Nanobody variants against Planctomycetia TsaB

Our target is TsaB from Planctomycetia, the type 1 dimerization subunit of the tRNA (adenosine(37)-N6)-threonylcarbamoyltransferase complex.

Here is the target sequence: MIIWVRLSSPSMSSINFSNPRVCALRILAIETTERQGSIAISESGSLQYHHQLPADDRSAATLAPEIKAICAAYQWRLENIDRFAVTTGPGSFTGLRVGIVTTKTLGYALGKDVVGINTLDAIAIQSNHTGELEVVMDAQRNEVFSRRYLLEDGKPPTPLTDVSIIDDQIWAEQLPEGIKVTGPVLKKLQERLPSHVALENESNWAPRAESVALLAAIAEPIASPLELMPNYFRQSAAEEKHAQNKS

And here is the starting nanobody: EVQLVESGGRLVRTGGSLRLSCAASGRPLYGYTVGWFRQAPGKEREVVAAIIALPDVTWHADFVKGRFTISRDNAKNTVYLQMNSLKPEDTAVYYCAASELVTLDEDSYGYWGQGTQVTVSS

Folding the sequences together gives this model.
């Protein structure tokens, strides 16, 4: 069950809306930041279908046929989709390009809204944990992208930190006692984590398009589809590390 | 790997019609975005129309909308550009190109034909 959080008016009268806010949005969500990506469709904030893409190194060649297949299976026409959503990063360069270019082009060609979703946010909402969650992804060169969240029932994940790039060994050593950790890089890092952390269920480590669709239902669309860009985070964090090394 | 060959370019009068063909070999086009691009002398190459890898989605640039129509025949592995109400400013070399991505960005097209000349006389 999805709980909608609504903004209460601070005026002289506080009016609680008795009617649920039903957003009749049809969303097609694309997640391509990991080797095996996924697509999902949702309507009115409810997942209708989730499809995992083939684990093929040529995932760019399979994305469009798989979108066609999911739409055909549910008798959706692309013209009837209200919002296209995609993870915009962090993630692999090739994977981000595939998903973002597809989403941008469909939104532009069809005149539809597009939404970019932070990959770490998508992973965070997959957790059943209540409390602090650390989400971590591979950033290459023995580094990780990481972000910490507060998870509360009925709310989207609340970021407690910015996205950072940090040495994976230093990152692991700095984890607070009792924190829950998730992310696809745990497949390679889990044995190096301190014994005081808890791991999320492995089925929730990688981002899924269904989570992208859920977040996209409440997100602000980008002003124009052509402005949809990947966020690599690496350049900004690397620039900060470079300036610190010079001092 | 896909190979593309354009055909159908010729001299036509203003107001005339012309159909360009882009025949593909090597791989089926149904998984590719196929675009028509054009380049007039001294001008940058520009996208004219595209048929997205999803076969019910087409796009046409505003300067050709209502006059040009892109279409695909999967059985013949061929993409067409029907050009009506031709104007002298449509004079250009027309290129067919394909991409594995769903894209209108010229730089994302990895497979190109040799081009076919269209000349529209007054």

The structures and binding effects we discuss are all model predictions, and none is an experimental finding.

We begin with Ser108→Asp, in the binder's CDR3 loop, numbering each chain sequentially. Against this target, the variant is predicted to be a far better binder than the starting design. With serine, the nanobody has no reliable placement on the target. With aspartate it has one, and the new carboxylate forms a salt bridge with the target's Arg97. That pairing of opposite charges probably anchors the loop. The variant becomes our template, the best design so far, on which the next mutation is made.

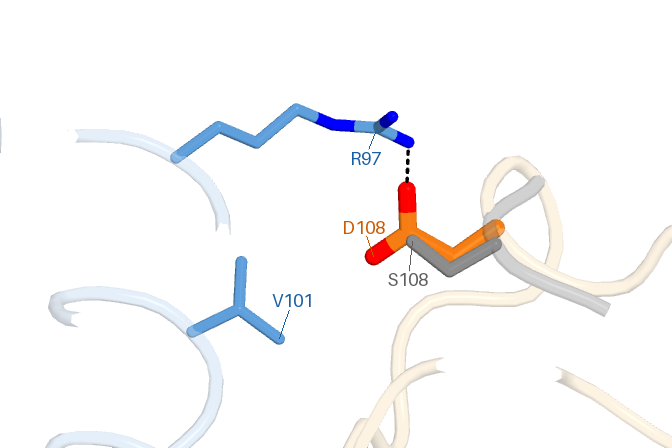
Ser108→Asp beside target Arg97 and Val101, with the old side chain in gray, the new one in orange and target residues in blue. The close-ups each come from a single predicted structure, whose polar contacts are dashed; the text follows the consensus of the predictions, so the two can differ.

Next is Ile52→Arg, in CDR2. The bottom line is much poorer predicted binding. Isoleucine only grazes the target's Thr105, Leu106 and Ala109, yet with arginine the complex can no longer be modelled with confidence. A long, charged side chain is presumably hard to accommodate against this uncharged stretch of helix. The template stays as it is.

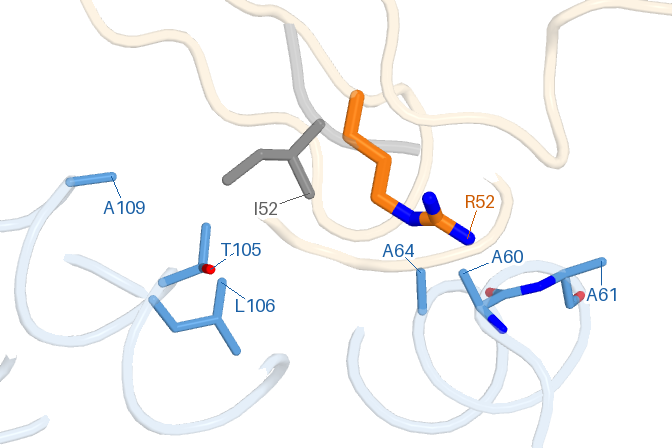
Ile52→Arg laid onto the template's pose, with target Ala60, Ala61, Ala64, Thr105, Leu106 and Ala109.

Back in CDR3, with Asp108→Glu, the binder may well hold the target less avidly, according to the prediction. Glutamate keeps the salt bridge to the target's Arg97 and also packs against that residue, so no lost contact explains the decline. Perhaps the extra methylene makes the same bridge more costly to hold in place. We keep aspartate.

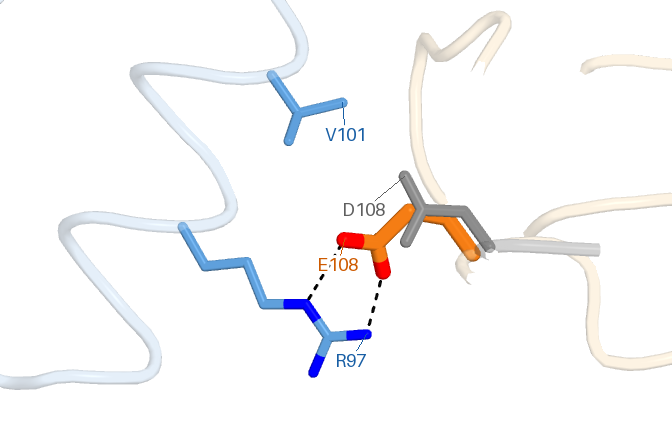
Asp108→Glu with target Arg97 and Val101.

Now take Ile52→Phe, in CDR2. The computed affinity exceeds that of the template. Where isoleucine brushes the target's Thr105, Leu106 and Ala109, phenylalanine rests firmly against Thr105 and Ala109. Both offer methyl groups for a nonpolar side chain to cover, and that closer fit is the likely benefit. Phe52 joins Asp108 in the template.

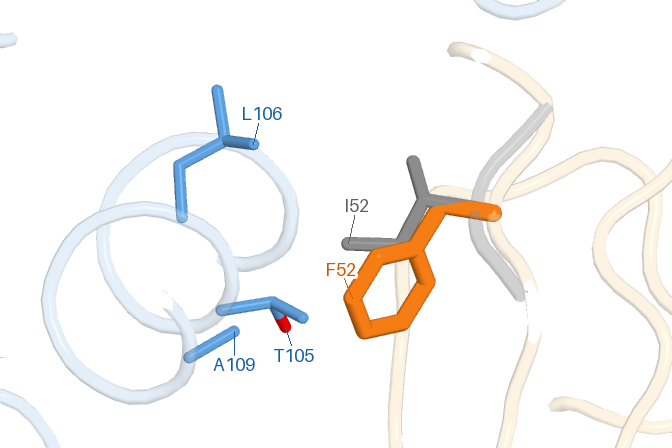
Ile52→Phe with target Thr105, Leu106 and Ala109.

This round combines Asp56→Gly + Leu101→Phe, in CDR2 and CDR3 respectively. The binder bearing them is predicted to underperform the template by a wide margin. Position 56 stays at the fringe of the target's Glu79 either way. At binder position 101, leucine lies against the target's Val98 and Val101, while phenylalanine keeps Val101, leaves Val98 and meets Ala60 and Arg97. The ring may crowd the salt bridge region, or glycine may loosen its loop. We cannot separate the two, and neither is kept.

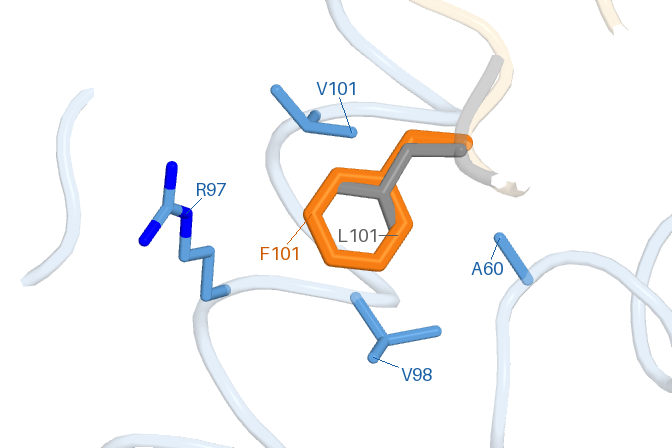
Leu101→Phe with target Ala60, Arg97, Val98 and Val101.

Consider Tyr109→Phe + Gly110→Asp, both in CDR3. Toward this target, the variant is modelled as about as good a binder as the template. Neither position makes a lasting contact with the target before or after, which probably explains why removing a hydroxyl and adding a charge matter so little. We leave the template alone.

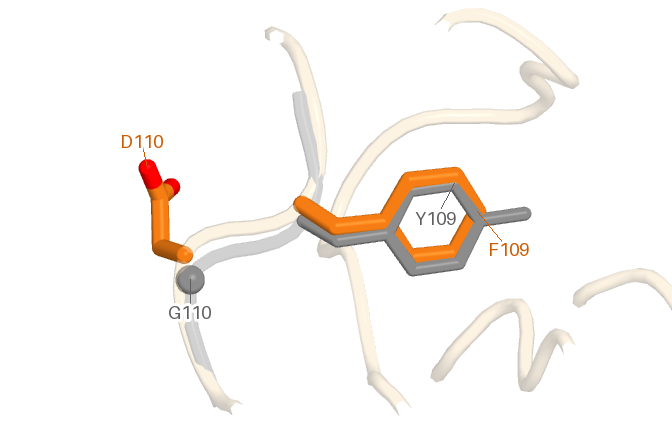
Tyr109→Phe + Gly110→Asp, with no target residue near enough to draw.

We stay in CDR3 for Val102→His. In short, predicted binding is far poorer. The binder's valine nestles against the target's Thr102, Thr105 and Leu106, and its backbone hydrogen-bonds to Thr105. With histidine, no dependable binding arrangement emerges. It seems that this spot suits a branched aliphatic side chain and has trouble accepting a wider, polar ring. Valine stays.

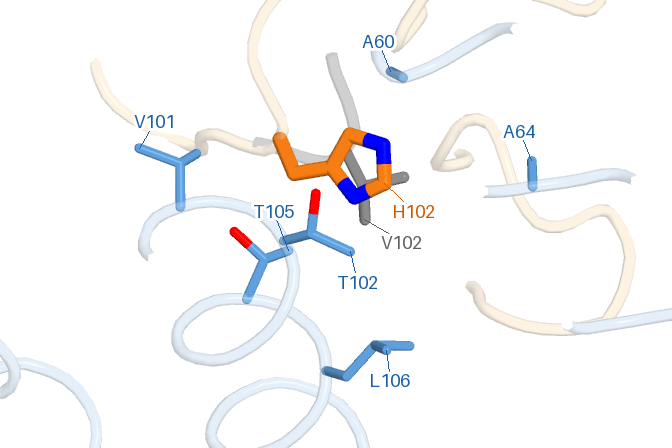
Val102→His with target Ala60, Ala64, Val101, Thr102, Thr105 and Leu106.

With Glu100→Ile, also in CDR3, the binder is expected to hold the target less avidly. Glutamate has only a glancing contact with the target's Ala60, whereas isoleucine lies against its Ala109 and Leu110. Notice, though, that the whole nanobody now sits differently. The hydrophobic contacts belong to another arrangement, so we cannot treat them as additions to the existing interface. We keep Glu100.

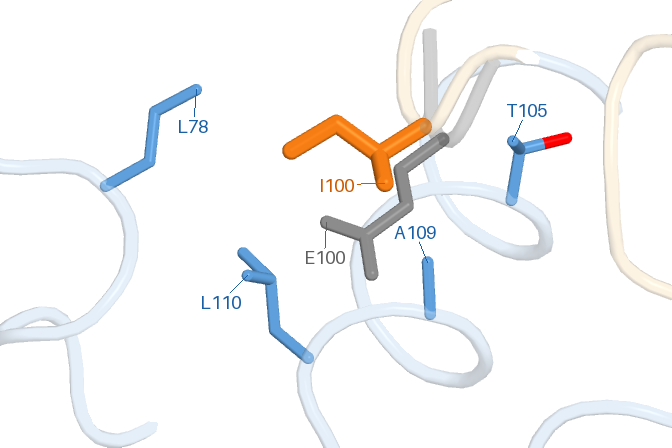
Glu100→Ile, with the old binder laid onto the new pose, beside target Leu78, Thr105, Ala109 and Leu110.

We turn to Pro55→Tyr, in CDR2. The binder carrying it falls far short of the template in predicted binding. Proline rests on the target's Lys68. Tyrosine keeps that contact, adds packing with Ala64 and Leu78, and hydrogen-bonds to the backbone of Ala64. But look elsewhere: binder Leu54 loses target Leu106, and binder Leu101 loses target Val101. Making room for the ring may pull other hydrophobic contacts apart. Proline remains.

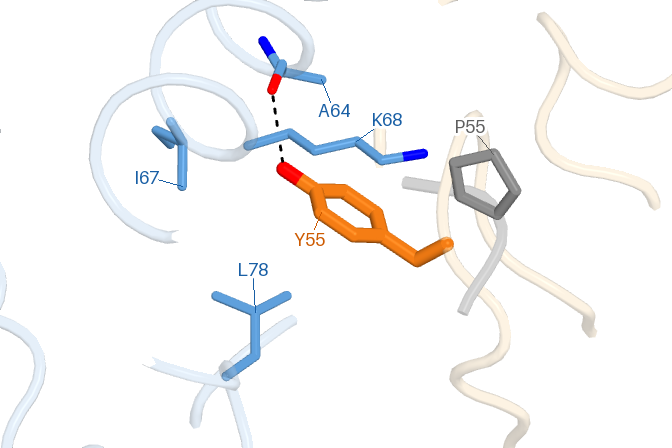
Pro55→Tyr with target Ala64, Ile67, Lys68 and Leu78.

Next door is Leu54→Val. The modelled affinity it confers far exceeds that of the template. Leucine contacts the target's Ala64, Leu78 and Leu106. Valine keeps Ala64 and Leu78 but exchanges Leu106 for Ile67, and over in CDR3 the binder's Leu101 gains the target's Ala60. A shorter side chain, still hydrophobic, plausibly lets both loops settle more comfortably against the helices. Val54 goes into the template.

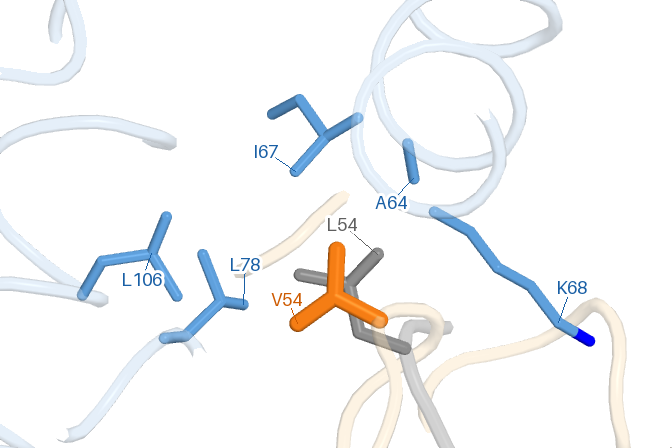
Leu54→Val with target Ala64, Ile67, Lys68, Leu78 and Leu106.

Now we have Gly31→Asp + Phe52→Leu, in CDR1 and CDR2. For this target, the variant is predicted to be a better binder than the template. Glycine makes no stable contact, while aspartate forms a salt bridge with the target's Lys68, and the binder's Tyr30 now packs against that lysine too. Leucine at 52 keeps target Thr105 but gives up Ala109, and binder Val54 loses target Ala64. The new charge pair is an attractive explanation, but neither mutation is tested alone, so the credit belongs to the combination. Both are carried forward.

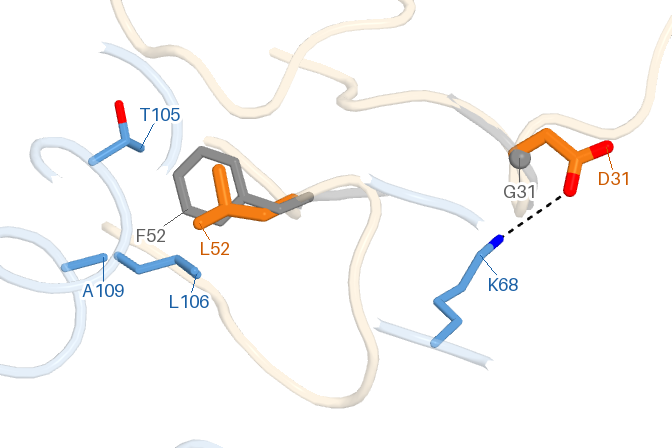
Gly31→Asp + Phe52→Leu with target Lys68, Thr105, Leu106 and Ala109.

The next round is Pro55→Gln, in CDR2. The upshot is that predicted binding is essentially unaffected. Proline here lies against the target's Lys68 and Cys71. Glutamine instead hydrogen-bonds to the target backbone at Trp76 and Leu78, and leans on Arg77 and Leu78. The backbone of binder Ala53 gains a hydrogen bond to target Lys68, and binder Val54 regains target Ala64. Meanwhile, the binder's Tyr30 and Leu101 lose their packing with target Lys68 and Val98, respectively. Gains and losses appear to cancel, and the template retains proline.

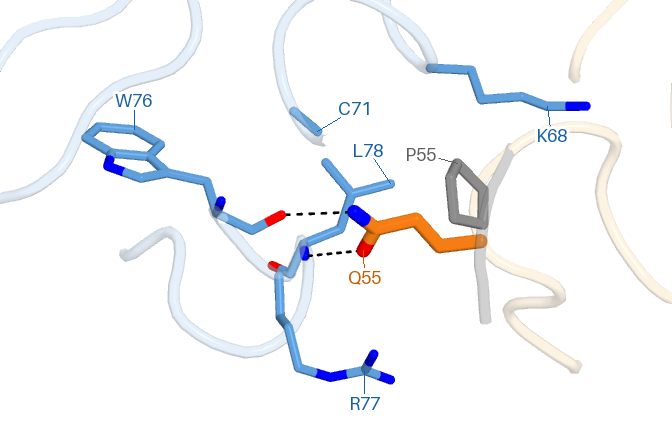
Pro55→Gln with target Lys68, Cys71, Trp76, Arg77 and Leu78.

With Val57→Phe, further along CDR2, the prediction is that the nanobody may well bind less tightly. Valine sits against the target's Leu78 and Leu110, a natural match of aliphatic groups. Phenylalanine keeps Leu110 but trades Leu78 for Glu79 and Ala109. Although binder Val54 picks up target Leu106 and binder Leu101 picks up target Val101, the salt bridge from binder Asp31 to target Lys68 disappears. The larger ring may shift the binder enough to break it. We keep valine.

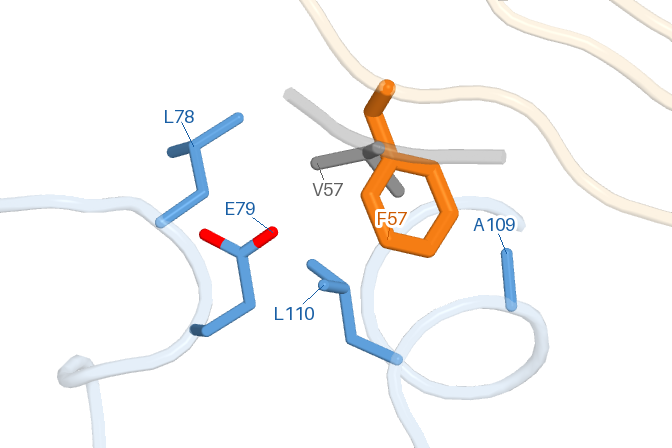
Val57→Phe with target Leu78, Glu79, Ala109 and Leu110.

Then comes Ala53→Glu + Val102→Ile, in CDR2 and CDR3. The computed affinity roughly equals that of the template. Alanine skims the target's Ala64 and Lys68, and glutamate packs against Ala64 without forming a salt bridge to the lysine. Isoleucine preserves valine's contacts with target Thr102, Thr105 and Leu106, including the backbone hydrogen bond, and also reaches Ala64. The added packing brings no evident advantage, and the pair is set aside.

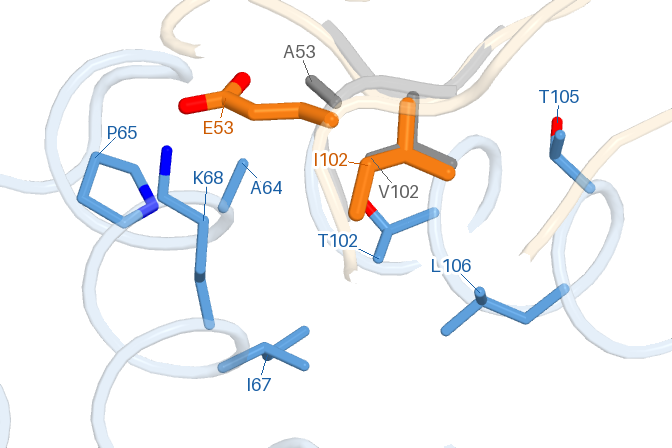
Ala53→Glu + Val102→Ile with target Ala64, Pro65, Ile67, Lys68, Thr102, Thr105 and Leu106.

What about Val102→Ile alone? The binder bearing it is predicted to perform much like the template. Again valine's contacts survive, and again the extra carbon reaches the target's Ala64. This suggests that the previous round hides no large opposing effects. Unlike histidine, isoleucine shares valine's branching and nonpolar character, which is probably why it is tolerated. The template keeps valine.

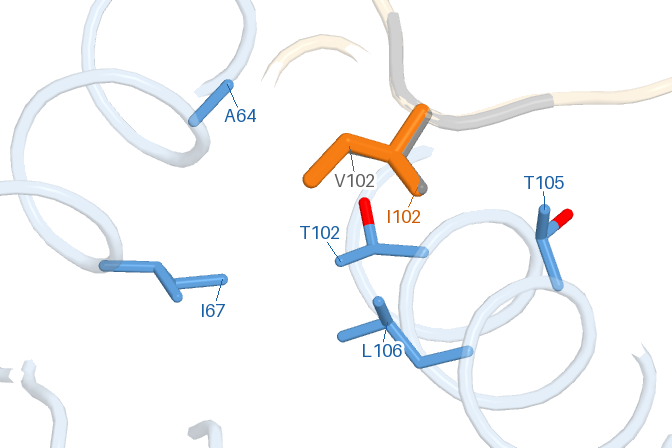
Val102→Ile with target Ala64, Ile67, Thr102, Thr105 and Leu106.

We return to CDR2 for Val57→Tyr + Thr58→Ser. Against the target, this variant is modelled as a worse binder than the template. Tyrosine retains target Leu110 but exchanges Leu78 for Glu79, and serine loses threonine's faint contact with target Ala109. The bridge between binder Asp31 and target Lys68 is lost, just as with phenylalanine at 57. That points toward aromatic bulk as the trouble, though serine may contribute. Neither mutation is kept.

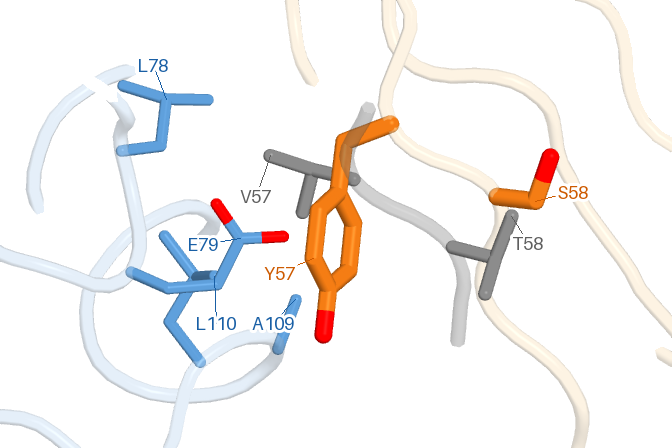
Val57→Tyr + Thr58→Ser with target Leu78, Glu79, Ala109 and Leu110.

In the same loop, take Ala53→Asp. The bottom line is little or no change in predicted binding. Alanine's light touch on the target's Ala64 and Lys68 becomes packing against Ala64 and a salt bridge with Lys68, while binder Val54 gains target Leu106. The contacts alone do not explain the tie. Perhaps the lysine, already paired with binder Asp31, offers only enough to repay the cost of stripping water from another carboxylate. Alanine stays.

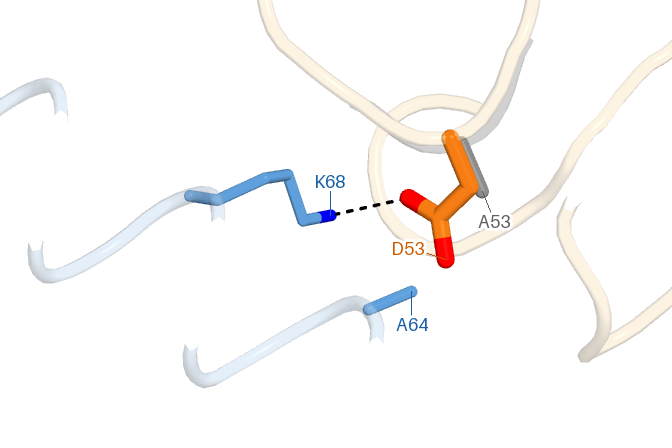
Ala53→Asp with target Ala64 and Lys68.

Our best design overall is therefore the template carrying Gly31→Asp + Ile52→Leu + Leu54→Val + Ser108→Asp. It is predicted to bind far better than the starting nanobody, and its interface is modelled with confidence.

Here is its sequence: EVQLVESGGRLVRTGGSLRLSCAASGRPLYDYTVGWFRQAPGKEREVVAAILAVPDVTWHADFVKGRFTISRDNAKNTVYLQMNSLKPEDTAVYYCAASELVTLDEDDYGYWGQGTQVTVSS

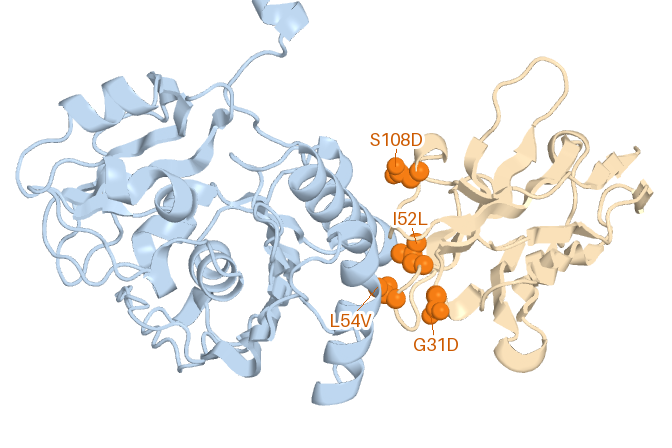
The whole final complex, with the target in pale blue, the binder in pale orange and the side chains that differ from the start as orange spheres.

So what does this target want? The predictions favor a largely hydrophobic surface laid across its helices, with acidic partners for its Arg97 and Lys68. Binder Asp108 serves the arginine, and does so better than glutamate. Binder Asp31 serves the lysine, helped by packing and a backbone hydrogen bond from Tyr30.

In CDR2, they favor nonpolar side chains of modest size: Leu52 on target Thr105, Val54 on target Ile67 and Leu78, and Val57 on target Leu78 and Leu110. Pro55 covers target Lys68 and Cys71, though glutamine does about as well through other contacts. In CDR3, Leu101 meets target Ala60 and Val98, and position 102 takes valine or isoleucine against target Thr102, Thr105 and Leu106. The binder's Trp59 and Leu104, never varied here, both lie against target Tyr108.

The predictions argue against arginine at binder position 52, histidine at 102, isoleucine at 100, and aromatic rings at 55, 57 and possibly 101. Above all, they favor side chains that fit without costing the rest of the interface, because a new contact does not by itself mean better predicted binding.